The target is a probable redox protein of the C_GCAxxG_C_C family from Ruminococcus.

Target sequence: MGHAETAGELFSKRYYCSQAVLAAFAEELGMTRDEALRVSACFGGGMCKAEVCGACTGALMVLGLRYGMHTDGDFESQKRADGYAARFLEDFAAENGSYICRELLDCDISCDEGKALARQNGLFSTLCPKLIESAVLLTEKLLRE

Starting binder sequence: GGLLMMVEREVKGDLSEREMWRLFRLIRKLVREVKEKVKRAGKGSKKLKRKLKKIRKAKMKLLRALQNKASEKKVKRKMRRALRLIKKAQ

Co-folded model of the target and the binder:
């Protein structure tokens, strides 16, 4: 089962975008599903403030697992990982129009009114899955580099 | 500017469901740009506010067409309508 399909199924079970994206890649990168779901949980809803989209923060965590500096003094890895993170966000915004939750949804889901509007307009069930798919495909591309 | 022209060009081609949803997201960005133009214009831009209202209505009709899995032809008509209105507001 592919990463986009796995992330879609997790999201359909009401996991946040961040959890769906990270968990879809986790085990091939040495993190258990349980760890991935736990560490990414608070990045949902645009870090709970309708800021950076959870699909994006989940993808950044994936890229960090692959490319992140984890040895003292390995600043070449840090620089390279920063480059991948910036490129991900630029490409995601080019494809989707933004990487900010409230801009992507055209409402602020950090408050009850915005959340109700997003639900009324069916955004969580239609638009958000497309954002997750976009993030997963971009992440796959960057993991192959 | 360049985003509007790029989206207009892509609407002319054959579009998968995924591509139609992507273009909707880019149209949403274009609507946001018009909304910011209205904010910068302040109280004196009654005409521009009316244009934005029409644009938002067209965007919602496009969203409903996508959610209802309408035909590519119908979705493209909704996209062209929204893009025409956005173009007039620039």
């Amino acid at each position: 089962m592919g990463h986009a399909e796995t992330a879609g199924e997790l999201f359909s079970k009401r996991y946040y975008c961040s959890q769906a994206v990270l968990a879809a890649f986790a085990e091939e990168l040495g993190m258990t599903r349980d760890e991935a779901l736990r560490v990414s949980a608070c990045f949902g809803g645009g870090m709970c403030k309708a800021e950076v989209c959870g699909a994006c923060t989940g993808a950044l965590m994936v890229l960090g697992l692959r490319y992140g500096m984890h040895t003292d003094g390995d600043f070449e890895s840090q620089k390279r990982a920063d480059g991948y993170a910036a490129r991900f966000l630029e490409d995601f915004a080019a494809e989707n129009g933004s990487y900010i939750c409230r801009e992507l949804l055209d409402c602020d889901i950090s408050c009850d009114e915005g959340k109700a509007l997003a639900r009324q307009n069916g955004l969580f069930s239609t638009l958000c899955p497309k954002l997750i798919e976009s993030a997963v495909l971009l992440t796959e591309k960057l993991l192959r580099e | 500017g360049g985003l509007l022209m790029m989206v207009e060009r892509e609407v002319k081609g054959d579009l998968s469901e995924r591509e139609m949803w992507r273009l909707f997201r880019l149209i949403r960005k274009l609507v946001r740009e018009v909304k910011e133009k209205v904010k910068r214009a302040g109280k004196g831009s009654k005409k521009l506010k009316r244009k934005l209202k029409k644009i938002r209505k067209a965007k919602m009709k496009l969203l409903r067409a996508l959610q209802n899995k309408a035909s590519e032809k119908k979705v493209k008509r909704k996209m062209r309508r929204a893009l025409r209105l956005i173009k007039k507001a620039q």

Nothing here has been tested by experiment; every structure and every effect is a model's prediction.

Were the binder to carry R28N and R32Y, both in helix 2, how would it fare against the starting sequence, our first working design? It is predicted to do better. R28 hydrogen-bonds to the backbone of target L104 and L105 and leans on D106, whereas the shorter N28 keeps only the L104 bond. Y32 still lies against target E103 but gives up arginine's backbone bonds to G97 and E103. Elsewhere, binder F24 meets target L127, and binder K29 forms a salt bridge with E103. The helix may sit more comfortably, though neither swap can be credited alone. Both are carried forward.

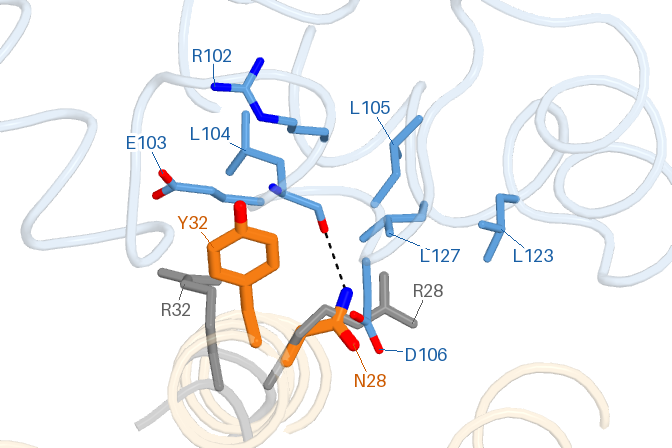
R28N and R32Y near target E103, L104, L105 and D106, with old side chains gray, new ones orange and target residues blue. Throughout, dashed lines are the polar contacts of just the one model drawn; only those that persist from model to model count as bonds in the text.

Is the R64K mutant, altered in helix 3, predicted to bind more strongly or more weakly than the working design? Neither; it is about on par. R64 hydrogen-bonds to target N121, while lysine keeps the charge but finds no lasting partner. That bond appears dispensable, and the working design stays as it is.

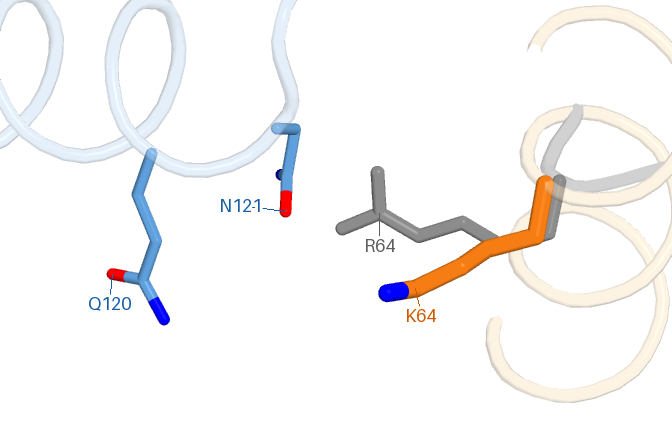
R64K beside target Q120 and N121.

Do K29R and K35R, in helix 2, leave predicted binding intact? No, they impair it severely. K29 leaves target G97 and E103 to rest, as arginine, against A94. Position 35 trades a salt bridge with target D106 for a bond to the G97 backbone. The whole binder shifts, and its R22, R25 and L26 lose their packing against target E95, L127 and N96, respectively. Preserving charge evidently need not preserve geometry, and the pair is dropped.

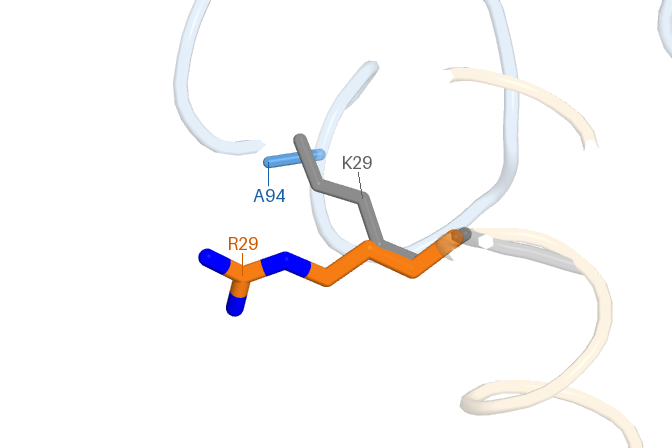
K29R near target A94, with the old binder laid onto the new pose.

Assume R25N and N28W are introduced in helix 2. Is binding predicted to drop? Yes, sharply. R25 forms a salt bridge with target E95, hydrogen-bonds to N96 and lays its long chain against L127 and L131; asparagine reaches only N96. W28 keeps the bond to the target's L104 backbone and adds contact with L105 and D106, but the binder's K29 salt bridge and L26 contact disappear. Losing arginine's reach is a plausible cause, although the bulky tryptophan may contribute. We keep neither.

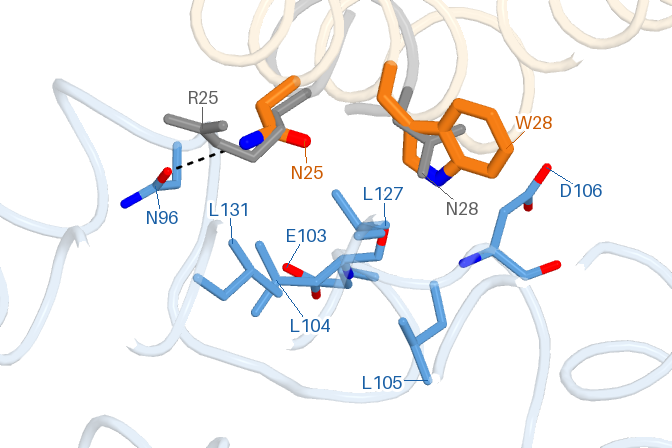
R25N and N28W among target N96, L104, L105, D106, L127 and L131.

How would a binder carrying L26N, also in helix 2, compare with the working design? It is predicted to bind worse. Leucine rests against target N96, while asparagine bonds to the G97 backbone instead. Binder N28 and V31 gain contact with target D106, and Y32 bonds to target R102, while R64 lets go of N121. The new contacts apparently do not make up for removing leucine, so L26 stays.

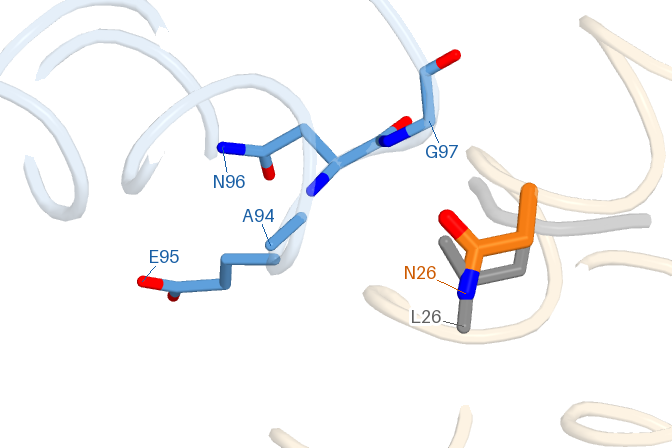
L26N beside target A94, E95, N96 and G97.

Is the mutant with W21D and K29H, both in helix 2, expected to be a stronger or weaker binder? Much weaker. The broad ring of W21 covers target T126, L127 and K130, whereas aspartate engages only K130, adding a salt bridge. H29 stays against target G97 and bonds to its backbone, but loses the salt bridge to E103. An exposed charge pair is probably a poor substitute for a buried ring, though the swaps are not tested separately. Both are discarded.

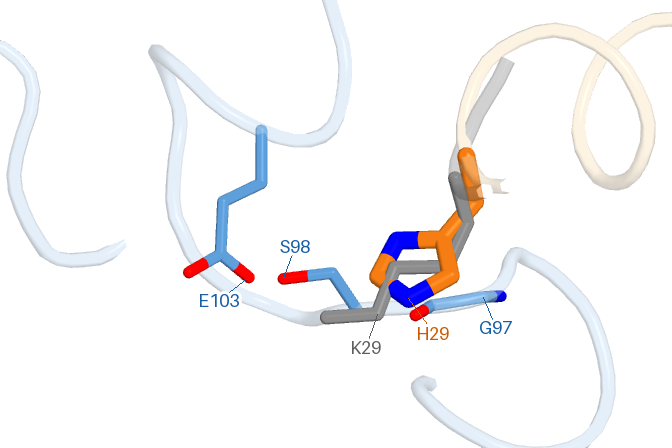
K29H near target G97, S98 and E103.

Do S45D, in a binder loop, and I55A, in helix 3, leave predicted binding intact? Yes, and they improve it. Neither position holds a steady contact with the target before or after, and binder R64 even loses its bond to target N121. The contacts do not explain this gain. Alanine favors helices, so an effect on the binder's own fold is conceivable. Both swaps join the working design.

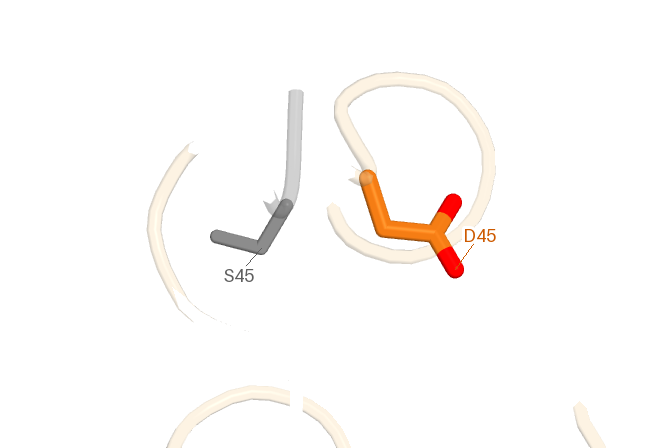
S45D, with no target residue close enough to be drawn.

Suppose we introduce R25S and Y32H in helix 2. Does predicted binding fall? Yes, it does. Serine still touches target N96 but loses the hydrogen bond to it, the salt bridge with E95 and the contact with L127 and L131. Histidine lies against target E103 much as tyrosine does. The visible losses are at position 25, again suggesting that a short polar side chain cannot do arginine's job. The mutant is set aside.

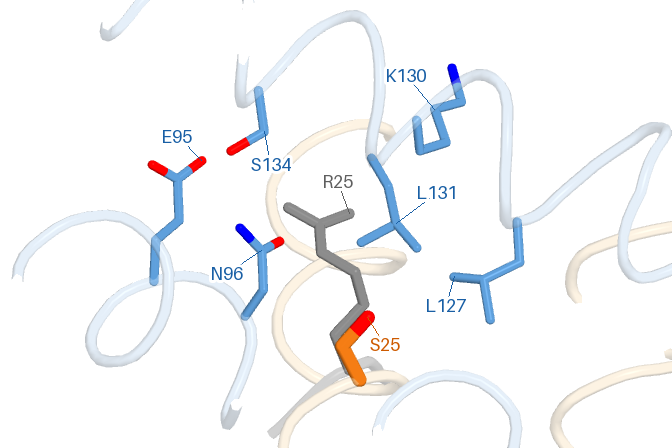
R25S facing target E95, N96, L127 and L131.

Were the binder to carry K29R in helix 2 and Q67R in helix 3, how would it fare? Far worse, the model predicts. R29 stays against target G97 and adds a salt bridge to E103. Q67 hydrogen-bonds to both target T126 and the N121 backbone, but R67 abandons T126 and settles against N121, keeping that bond. Binder F24 also parts from target L127. Glutamine may be the right length to span this site, though the cost cannot be assigned to one swap. Neither is kept.

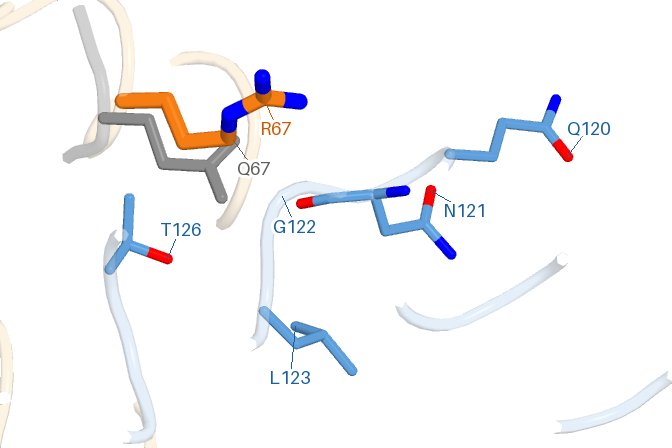
Q67R near target N121, G122, L123 and T126.

Is the Y32R mutant, which restores the starting residue in helix 2, predicted to be a stronger or weaker binder? Stronger. Tyrosine merely lies against target E103. Arginine keeps that contact, pairs with its negative charge and hydrogen-bonds to the backbone of G97 and E103, a natural role for a long, positive hydrogen-bond donor. This suggests that the first mutant improved in spite of Y32. R32 enters the working design.

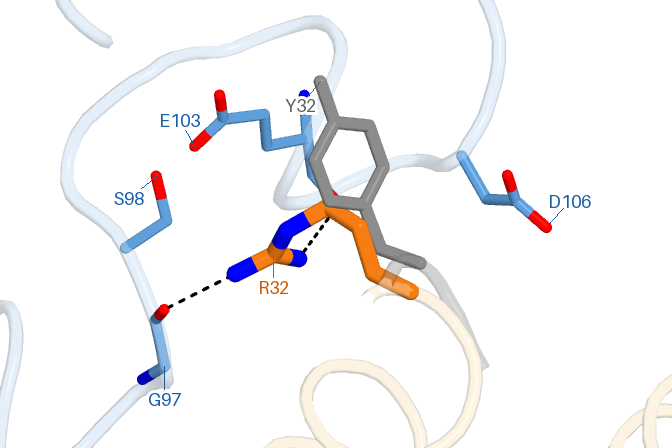
Y32R near target G97, S98, E103 and D106.

Does K29R by itself leave predicted binding intact? Yes, essentially untouched. Arginine rests against target G97 as lysine does and adds a bond to its backbone, while binder R32 loses its bond to the E103 backbone, perhaps an even trade. This casts suspicion on K35R and Q67R in the earlier pairs, although the surrounding sequence has since changed. We retain K29.

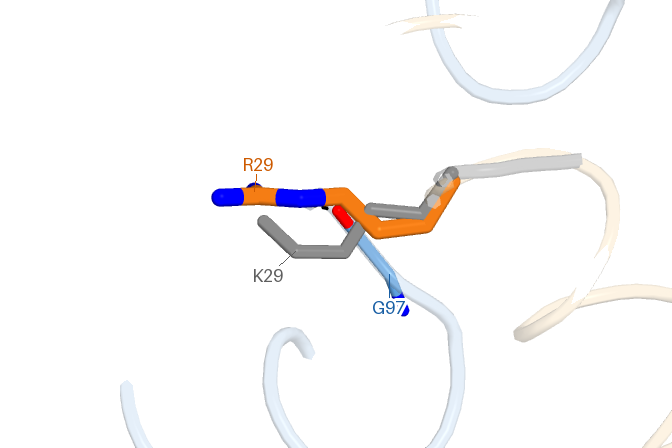
K29R beside target G97.

Assume F24V is introduced in helix 2. Is binding expected to drop? Yes, steeply. Phenylalanine reaches target L127, and the smaller valine does not. In helix 3, binder L63 also loses target L123. The ring seems to support a hydrophobic patch shared by both helices, so staying nonpolar is not enough. F24 remains.

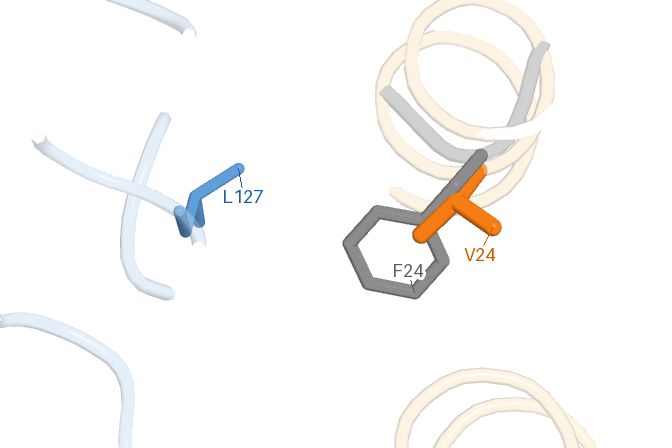
F24V opposite target L127.

How would the binder fare with R56Q and R64K in helix 3? It is expected to be on par with the working design. The salt bridge from R56 to target D106 becomes a hydrogen bond from glutamine, and position 64 has no lasting target contact with either side chain. A neutral donor seems adequate at 56, perhaps because binder K59 also pairs with D106. The working design is unchanged.

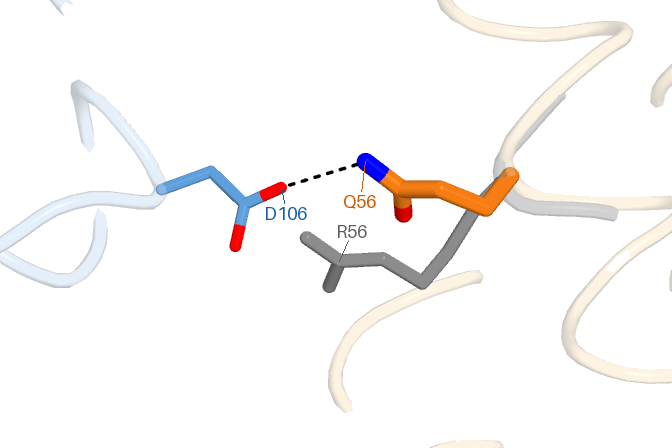
R56Q beside target D106.

Is a mutant combining R32D in helix 2 with R56Q in helix 3 predicted to be stronger or weaker? Weaker. Aspartate gives up arginine's backbone bonds and salt bridge, and puts a negative charge next to target E103. Q56 now only grazes target D106. Since R56Q was tolerated in the previous pair, the charge reversal is the likelier cause. Both swaps are dropped.

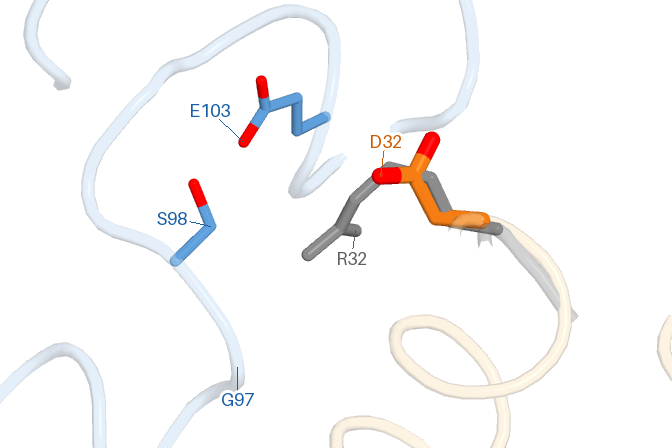
R32D near target G97, S98 and E103.

Do N28R in helix 2 and A55I in helix 3, both returns to starting residues, leave predicted binding intact? No, they weaken it greatly. N28 bonds to the backbone of target E103 and L104, while arginine reaches along to L104, L105 and D106, and binder R32 loses its salt bridge with E103. Position 55 has no steady target contact either way. The compact asparagine may leave R32 better placed, but an indirect effect of isoleucine cannot be excluded. N28 and A55 stay.

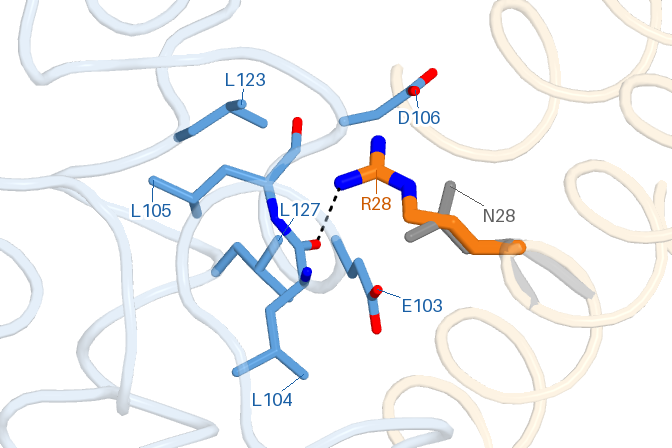
N28R near target E103, L104, L105 and D106.

Suppose F24S goes into helix 2 and K59Y into helix 3. Is binding predicted to drop? Yes. Serine cannot reach target L127, and binder L63 again slips off target L123. Tyrosine loses lysine's salt bridge to target D106 and finds nothing in its place. Either loss could matter, though the contacts do not explain why this pair costs less than F24V alone. We keep neither swap.

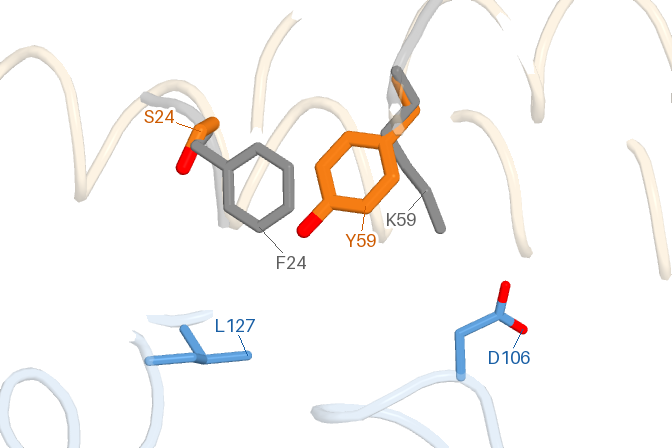
F24S and K59Y with target L127 and D106.

Were the binder to carry N28D in helix 2 and L63F in helix 3, how would it compare? It is predicted to do far worse. In the working design, N28 bonds to the backbone of target E103 and L104, and L63 nestles against target L123. The mutant cannot be placed reliably on the target, so its contacts are unknown. Aspartate lacks asparagine's donor group and would face an acidic region, while phenylalanine might crowd L123, but both explanations are conjecture. The pair is rejected.

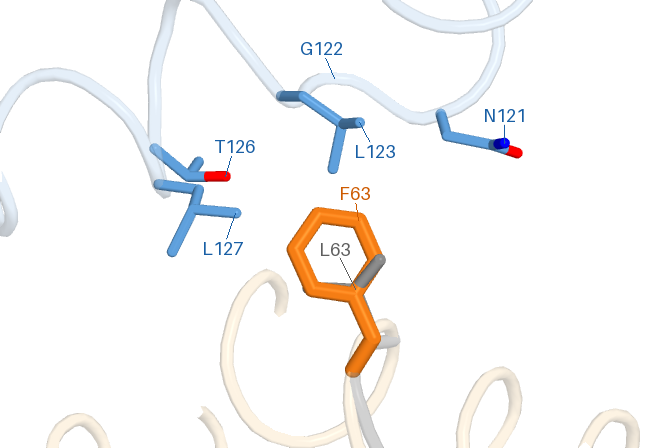
L63F near target N121, L123, T126 and L127, with the mutant laid onto the earlier design's pose.

Is the K59A mutant, changed in helix 3, computed to bind more strongly or more weakly? More weakly. Alanine cannot replace the salt bridge to target D106, and binder N28 also loses its bonds to the E103 and L104 backbone. The lysine appears to steady the neighboring helix as well as its own, so it stays.

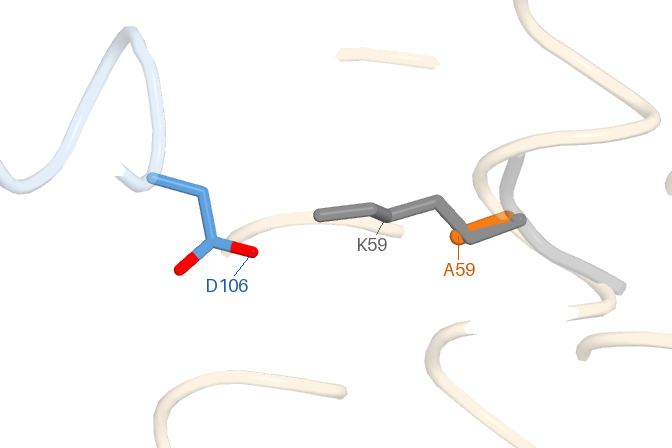
K59A opposite target D106.

Does L26V in helix 2 leave predicted binding intact? No, it impairs it. Leucine here only brushes target A94, E95, N96 and G97, and valine brushes just E95. Such light contacts explain little. Valine and asparagine both favor helices less than leucine, which could account for the cost of each at this position. L26 is retained.

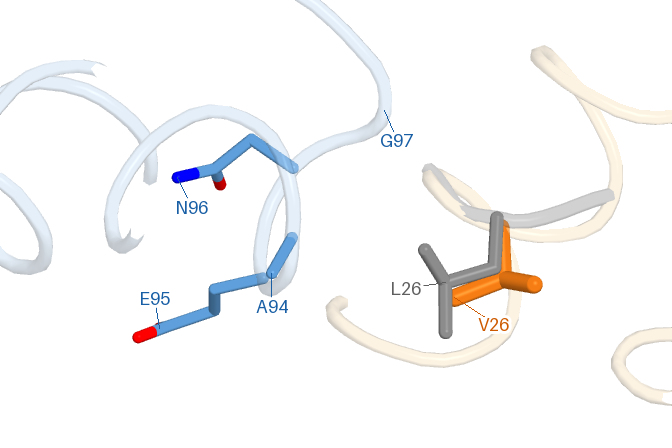
L26V beside target A94, E95, N96 and G97.

The best design overall is the one reached with Y32R. It differs from the start by R28N, S45D and I55A, and is predicted to bind far better, with a confidently modelled interface.

Final binder sequence: GGLLMMVEREVKGDLSEREMWRLFRLINKLVREVKEKVKRAGKGDKKLKRKLKKARKAKMKLLRALQNKASEKKVKRKMRRALRLIKKAQ

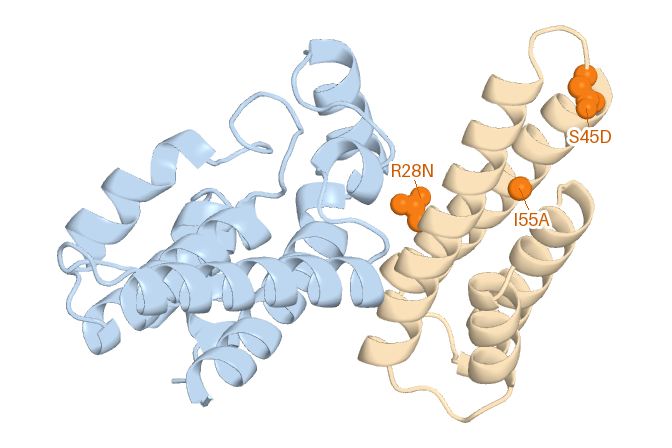
The final complex, with the target pale blue, the binder pale orange and side chains that differ from the start as orange spheres.

What, then, does this target want from a binder? The predictions favor large aromatic side chains at binder positions 21 and 24, covering target L127 and its neighbors, with leucine at 63 against target L123. They favor long, positive side chains facing the target's acids: R25 at E95, R32 at E103 and K59 at D106. Compact amides seem suited to the polar backbone, with N28 at target E103 and L104, and Q67 between target N121 and T126, though neither is tested alone. Leucine is preferred at 26, and D45 and A55 help as a pair without steady target contact. Position 29 accepts lysine or arginine, and 56 and 64 tolerate the mild changes tried together.

The predictions argue against shrinking the aromatic rings, shortening R25, removing the charge at 59 or placing an acid beside target E103. They also counsel against assuming that a similar side chain or an extra hydrogen bond is harmless, since a swap can disturb contacts well beyond its own position.